# Nanobody mutants against a Bacillales UPF0102 protein

The target is UPF0102 protein GCM10011571_17680 from Bacillales: MMQVKRQQGRERRPLDRRKETGRIGEEIARRFLENKGWHILDTNWASRLGELDIIAQCEAGLVIVEVRTTRGSRFGYGFQSVGMQKQQQVRKLALQYVQSRRLFHLPLRLDVISVLLSSEDTPIRVDHIEGAF

The starting nanobody, numbered sequentially rather than by an antibody scheme: EVQLVESGGGVVQPGGSLRLSCAASGFTISSIPMYWYRQAAGIERELIARISSVVPPKYVDSVKGRFTISRDNSENTMYLQMNSLRAEDTGLYYCAKFDLGVTSTETKLIWGQGTLVTVSS

A model of the two together, with the target as the first chain:
């Protein structure tokens, strides 16, 4: 991983690095849920309204999991809440998913997983907030 | 249950090559990020490479262009191809994965026992 202002010809923009950080966090979150025995139904499910990170099924029913990834140390780590617009977007997308898969018979829950990565992209901490919104 | 076993280390002259293997059991190697670390005497373990199913491999600057991380899903094995070896590459090489067992707050990396690479003239 490289300094942005020195990256000629490679086009390593801050957004590109943030996308990679988020994808690593999502890969870690997926494995975390699989270790709990959850069944992953879809990842990065998209529609015109946006994208859902992880859709899973567990004993509680259908769970949409939003993944928030931060790079830093545990001493500066603070969980960031999901903003109101994002919450509304996720709720709308969750209903689209349920409709498209005909899953109205399952209880629906919205969770957040917060992943803290070291500067070397190794996981330091994973927090799972069930029913976050 | 979960085990990581490194192999392929040895003694090689500068400019030489080695291929390290990390045989995994108790989980599917392609389902999570995997890592190679090395440790020289008197120094903390250093991450040198990461492989992921969702982004390109990442390397520390000192090995870029010389080392290649890969995996063979059919053999549940990760590899590190090391070319143009230098004396400063000498050390104990570990593969690692994170452990996300039942604890949800802090993760823990699981390591193999390591394989020794010695680059000497």
């Amino acid at each position: 991983m490289m300094q942005v202002k020195r990256q000629q010809g490679r086009e390593r923009r801050p957004l590109d690095r943030r996308k990679e950080t988020g994808r690593i966090g999502e890969e870690i979150a997926r494995r975390f849920l699989e270790n709990k025995g959850w069944h992953i139904l879809d990842t990065n499910w998209a529609s015109r309204l946006g994208e859902l990170d992880i859709i899973a099924q567990c004993e509680a029913g259908l769970v949409i999991v939003e993944v928030r990834t931060t790079r830093g140390s545990r001493f500066g780590y603070g969980f960031q809440s999901v903003g109101m617009q994002k919450q509304q977007q996720v709720r709308k997308l969750a209903l689209q998913y349920v409709q498209s898969r005909r899953l109205f018979h399952l209880p629906l829950r919205l969770d957040v997983i917060s992943v803290l990565l070291s500067s070397e992209d190794t996981p330091i901490r994973v927090d799972h907030i069930e029913g976050a919104f | 249950e979960v085990q990581l076993v490194e192999s392929g280390g040895g003694v090689v002259q500068p400019g030489g090559s080695l291929r390290l293997s990390c045989a995994a059991s108790g989980f599917t190697i392609s389902s999570i990020p995997m890592y190679w670390y090395r440790q020289a005497a008197g120094i903390e373990r250093e991450l040198i490479a990461r492989i992921s199913s969702v982004v390109p491999p990442k390397y520390v600057d000192s090995v870029k262009g010389r080392f290649t991380i890969s995996r063979d899903n059919s053999e549940n094995t990760m590899y590190l191809q090391m070319n143009s070896l230098r004396a400063e590459d000498t050390g104990l090489y570990y593969c690692a994965k994170f452990d996300l067992g039942v604890t949800s707050t802090e993760t823990k990396l699981i390591w193999g026992q390591g394989t020794l690479v010695t680059v000497s003239s």

All structures and effects here are computed predictions, and real binding may differ.

## Proline 33 to histidine

What happens when histidine replaces the binder's Pro33, in CDR1?

Result: The mutant is expected to be a much weaker binder. Pro33 rests against target Glu27 and Ile28, while the mutant cannot be placed reliably. A larger, polar ring probably fits poorly against this helix.

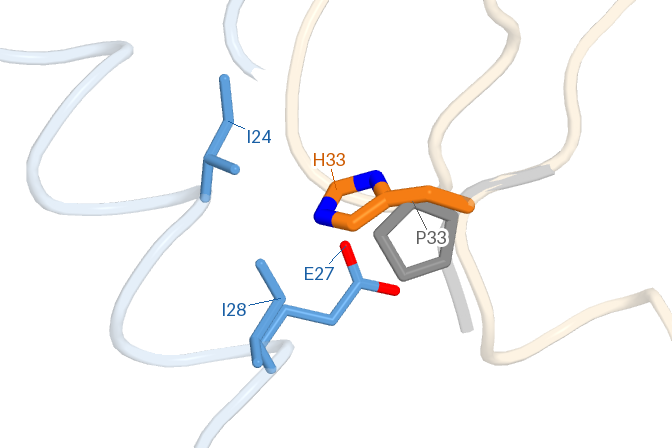
Proline 33 to histidine, with the old side chain gray, the new one orange, and target Ile24, Glu27 and Ile28 blue. The close-ups each come from a single predicted structure, whose polar contacts are dashed; the description keeps to bonds found in a majority of the models.

## Threonine 107 to aspartate

How does aspartate fare in place of the binder's Thr107, in CDR3?

Result: The modelled interaction gets far weaker. Thr107 lies along target Pro123, Ile124 and Arg125, hydrogen bonding to the backbone there. The mutant's position is uncertain, but partly burying a charge beside this strand is plausibly costly.

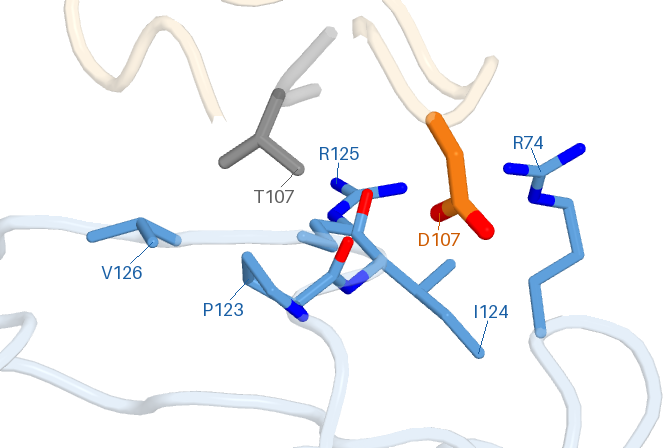
Threonine 107 to aspartate, overlaid on the parent's pose, with target Arg74 and Pro123 through Val126.

## Serine 52 to asparagine and phenylalanine 98 to histidine

What follows from pairing Asn52 in CDR2 with His98 in CDR3?

Result: Together they are predicted to diminish binding sharply. Binder Ser52 hydrogen bonds to target Glu27, and binder Phe98 touches target Ile28, Arg31 and Pro123. No dependable complex emerges for the mutant, and neither change can be blamed alone.

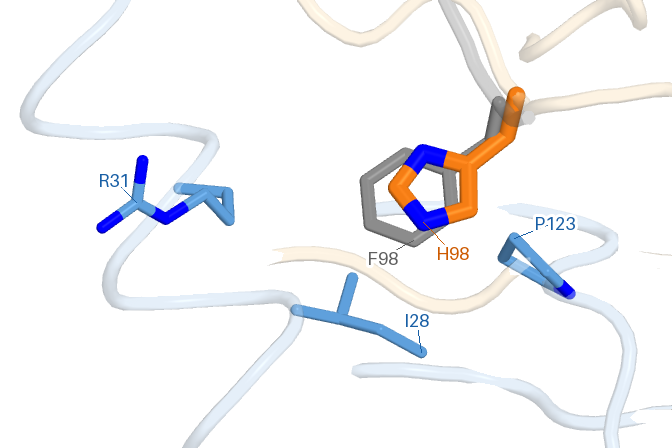
Phenylalanine 98 to histidine, with target Ile28, Arg31 and Pro123.

## Serine 53 to histidine

What does histidine do in place of Ser53, in CDR2?

Result: A weaker binder is expected. Ser53 hydrogen bonds to target Glu27 through both backbone and side chain. A rigid ring may be awkward here, though the mutant's placement is too uncertain to tell.

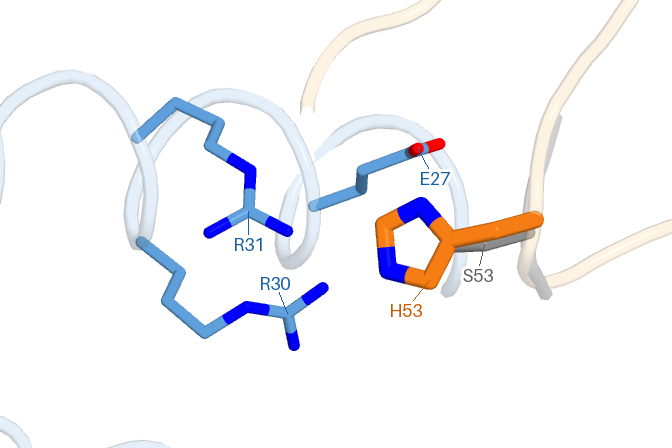
Serine 53 to histidine, with target Glu27, Arg30 and Arg31.

## Serine 52 to lysine

How does lysine at CDR2 position 52 affect binding?

Result: It is predicted to diminish binding greatly. Lysine could in principle replace serine's hydrogen bond to target Glu27 with a salt bridge, yet no reliable arrangement is found. There may be too little room for its long side chain.

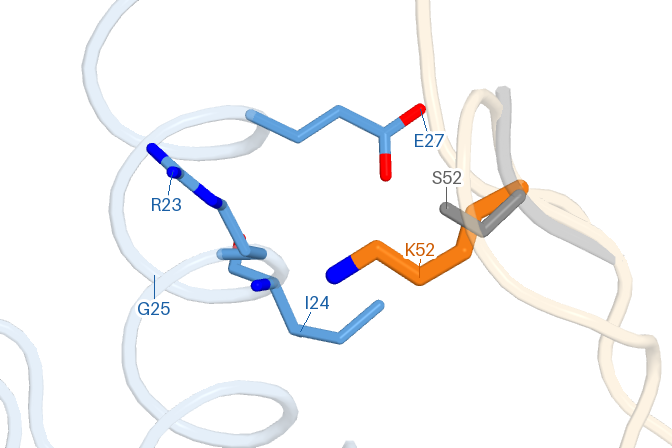
Serine 52 to lysine, overlaid on the parent's pose, with target Arg23, Ile24, Gly25 and Glu27.

## Threonine 107 to valine

What if the binder's Thr107 becomes valine?

Result: The modelled interaction gets stronger, and this mutant replaces the starting nanobody as the parent sequence. Valine gives up threonine's side-chain hydrogen bonds but keeps its contacts with target Pro123, Ile124 and Arg125 and its backbone pairing with Ile124. A nonpolar group of the same shape may suit this surface better.

Elsewhere, binder Leu100 reaches target Ile28, and the backbone of binder Val102 bonds to target Lys36. Binder Phe98 trades target Ile28 for Thr122, which binder Leu109 no longer touches.

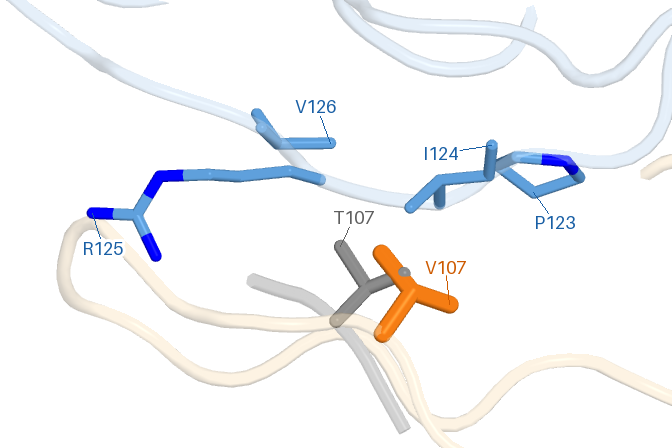
Threonine 107 to valine, with target Pro123 through Val126.

## Serine 53 to tyrosine and valine 102 to glutamate

How do Tyr53 in CDR2 and Glu102 in CDR3 perform together?

Result: This mutant is expected to be a weaker binder. Tyr53 keeps only the backbone hydrogen bond to target Glu27. Glu102 preserves valine's contacts with target Lys36 but loses Asn35. Binder Pro33 also parts from target Ile28, binder Glu106 loses its salt bridge to target Arg74, and binder Lys58 nears the similarly charged target Arg71. Either change could be responsible.

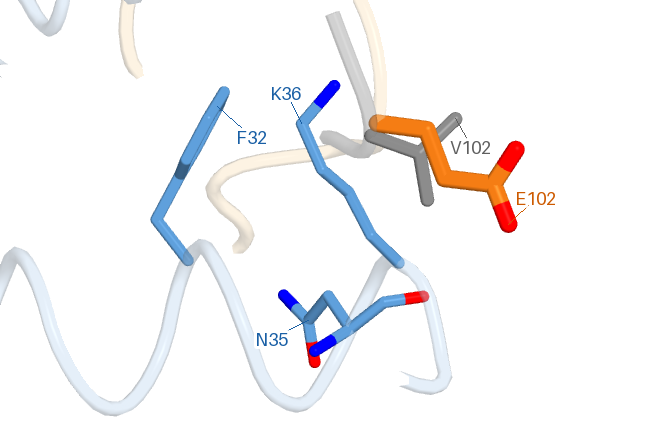
Valine 102 to glutamate, with target Phe32, Asn35 and Lys36.

## Serine 52 to glutamate and serine 104 to arginine

What comes of introducing Glu52 in CDR2 and Arg104 in CDR3?

Result: The modelled interaction becomes much weaker. In the parent sequence, Ser52 bonds to target Glu27, while Ser104 touches target Asp127 and bonds to the backbone of target His128. The mutant has no trustworthy placement. Repulsion between binder Glu52 and target Glu27 is plausible, but the arginine may contribute.

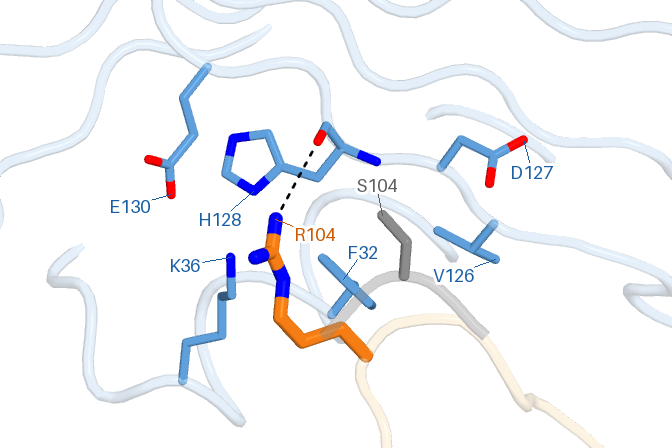
Serine 104 to arginine, with target Phe32, Asp127, His128 and Glu130.

## Valine 107 to tryptophan

How does tryptophan compare with the binder's Val107?

Result: A far weaker binder is expected. Valine sits closely along the target strand, pairing its backbone with Ile124. Tryptophan leaves the complex uncertain, perhaps because its bulk pushes the backbones apart.

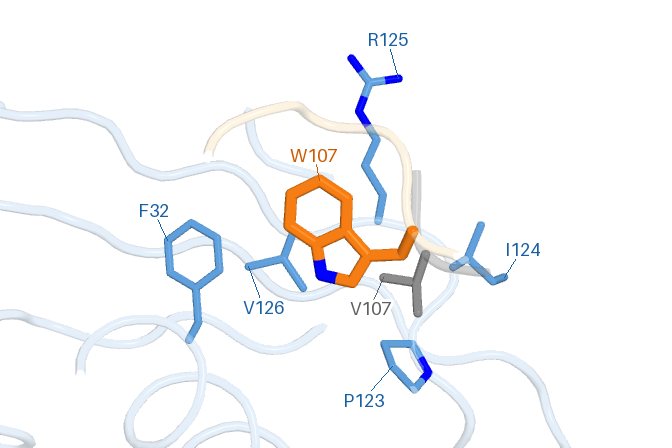
Valine 107 to tryptophan, with target Phe32 and Pro123 through Val126.

## Serine 52 to tryptophan and glycine 101 to tryptophan

What happens with tryptophan at both CDR2 position 52 and CDR3 position 101?

Result: The pair is predicted to diminish binding severely. Binder Ser52 bonds to target Glu27, whereas binder Gly101 only grazes target Phe32 and Asn35. The mutant cannot be positioned with confidence. Crowding at 52 would fit the earlier mutants, although this one does not isolate it.

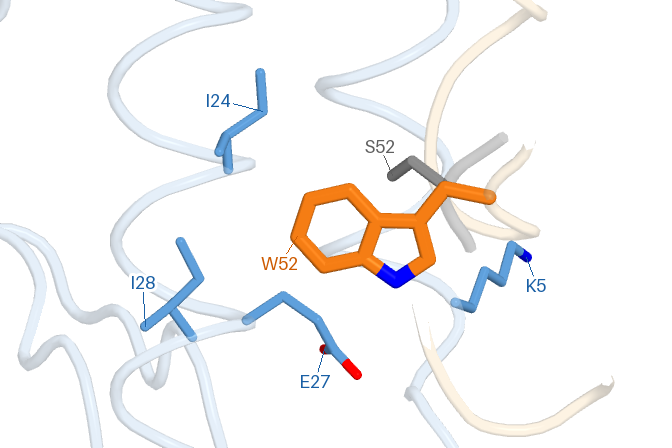
Serine 52 to tryptophan, with target Lys5, Ile24, Glu27 and Ile28.

## Serine 53 to glutamine

What is the effect of glutamine at CDR2 position 53?

Result: Predicted binding is about the same, and the parent sequence keeps serine. Gln53 loses the side-chain hydrogen bond to target Glu27 but retains the backbone one. The hydroxyl therefore seems dispensable, and a flexible chain may fit more easily than a ring.

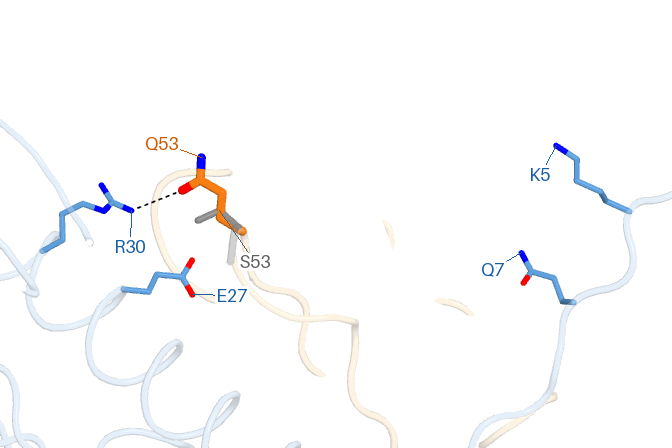
Serine 53 to glutamine, with target Lys5, Gln7, Glu27 and Arg30.

## Serine 31 to glycine and glycine 101 to asparagine

How does the binder fare with Gly31 in CDR1 and Asn101 in CDR3?

Result: These changes are predicted to boost binding, and both join the parent sequence. Binder position 31 still brushes target Arg31, and now Glu27 too. Position 101 stays in faint contact with target Phe32 but leaves Asn35.

Nearby, the backbone of binder Ser30 gains a hydrogen bond to target Arg31. Binder Val102 meets target Phe32 but loses its bond to Lys36, and binder Ser104 releases target Asp127 and His128. The loops may settle more favorably, but these mixed shifts offer no clear explanation, and neither change earns sole credit.

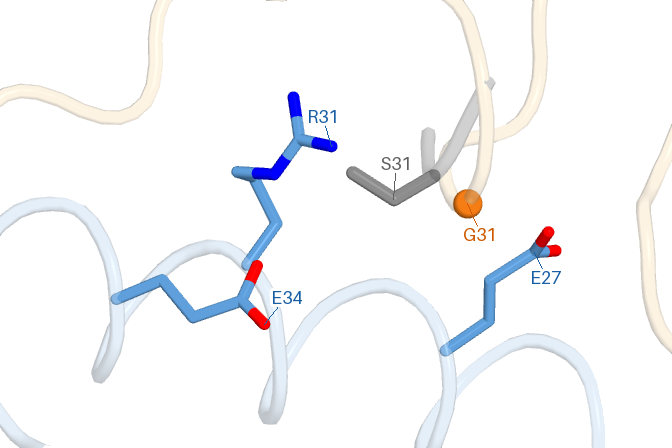
Serine 31 to glycine, with target Glu27, Arg31 and Glu34.

## Phenylalanine 98 to alanine

What if alanine replaces Phe98, in CDR3?

Result: The mutant is expected to be a stronger binder and becomes the parent sequence. Phenylalanine touches target Thr122 and Pro123, whereas alanine touches only Pro123. Binder Leu100 loses target Phe32, but the backbone of binder Ile32 now bonds to target Glu27. Target Asp121 regains a hydrogen bond from binder Tyr35 and a salt bridge with binder Arg50. Removing the ring may let the surrounding residues seat better.

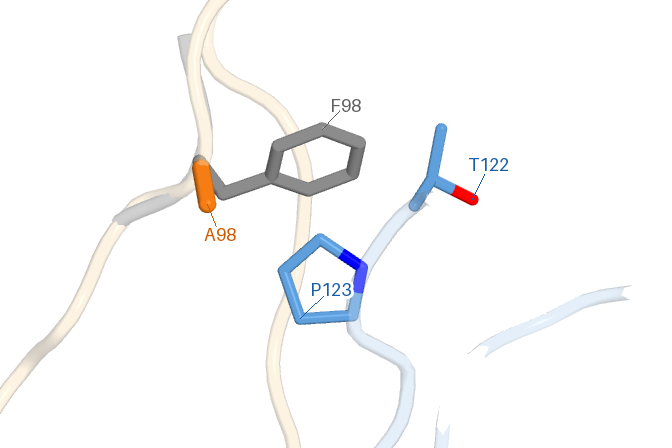
Phenylalanine 98 to alanine, with target Thr122 and Pro123.

## Serine 30 to aspartate

What does aspartate do at CDR1 position 30?

Result: The modelled interaction is essentially unchanged, so serine stays. Both residues hydrogen bond to target Arg31 through their backbone, which may be why the side chain matters little.

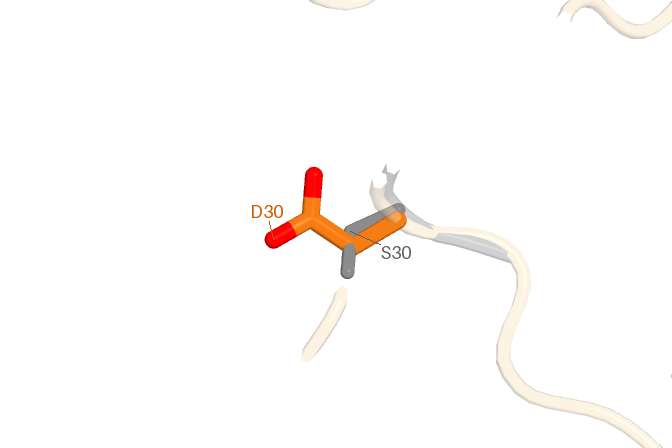
Serine 30 to aspartate, with no target residue near enough to be drawn.

## Valine 54 to alanine

How does alanine compare with Val54, in CDR2?

Result: Similar binding is predicted, and valine is retained. Alanine still contacts target Arg23 and Glu27, suggesting that valine's extra methyl groups add little.

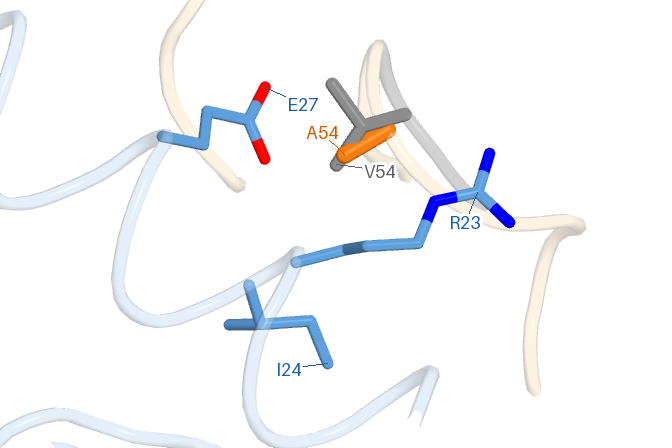
Valine 54 to alanine, with target Arg23, Ile24 and Glu27.

## What the predictions favor

The best design combines serine 31 to glycine, phenylalanine 98 to alanine, glycine 101 to asparagine and threonine 107 to valine. It is expected to be a much stronger binder than the starting nanobody, and its interface is confidently modelled.

Its sequence is: EVQLVESGGGVVQPGGSLRLSCAASGFTISGIPMYWYRQAAGIERELIARISSVVPPKYVDSVKGRFTISRDNSENTMYLQMNSLRAEDTGLYYCAKADLNVTSTEVKLIWGQGTLVTVSS

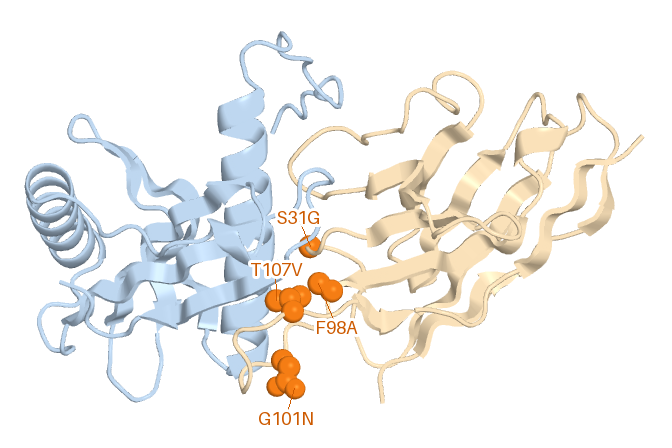
The final complex, with the target pale blue, the binder pale orange and side chains that differ from the start as orange spheres.

Against the target helix bearing Glu27, the predictions favor compact binder residues: proline at 33 and a hydrogen-bonding serine at 52. Binder positions 30 and 53 bond through their backbones and tolerate aspartate and glutamine respectively, while 54 accepts valine or alanine. Farther along this helix, the binder's nonpolar Leu100 and Val102 supply contact, and its Gly31 and Asn101 are favored as a pair.

At the target strand, binder Thr105 and Val107 pair backbones with target Val126 and Ile124, and a modest nonpolar side chain suits 107 best. Alanine is preferred at binder position 98, with binder Tyr35, Arg50 and Lys58 engaging target Asp121 in the adjoining loop.

The predictions argue against larger residues at binder position 52, histidine at 33 or 53, and aspartate or tryptophan at 107.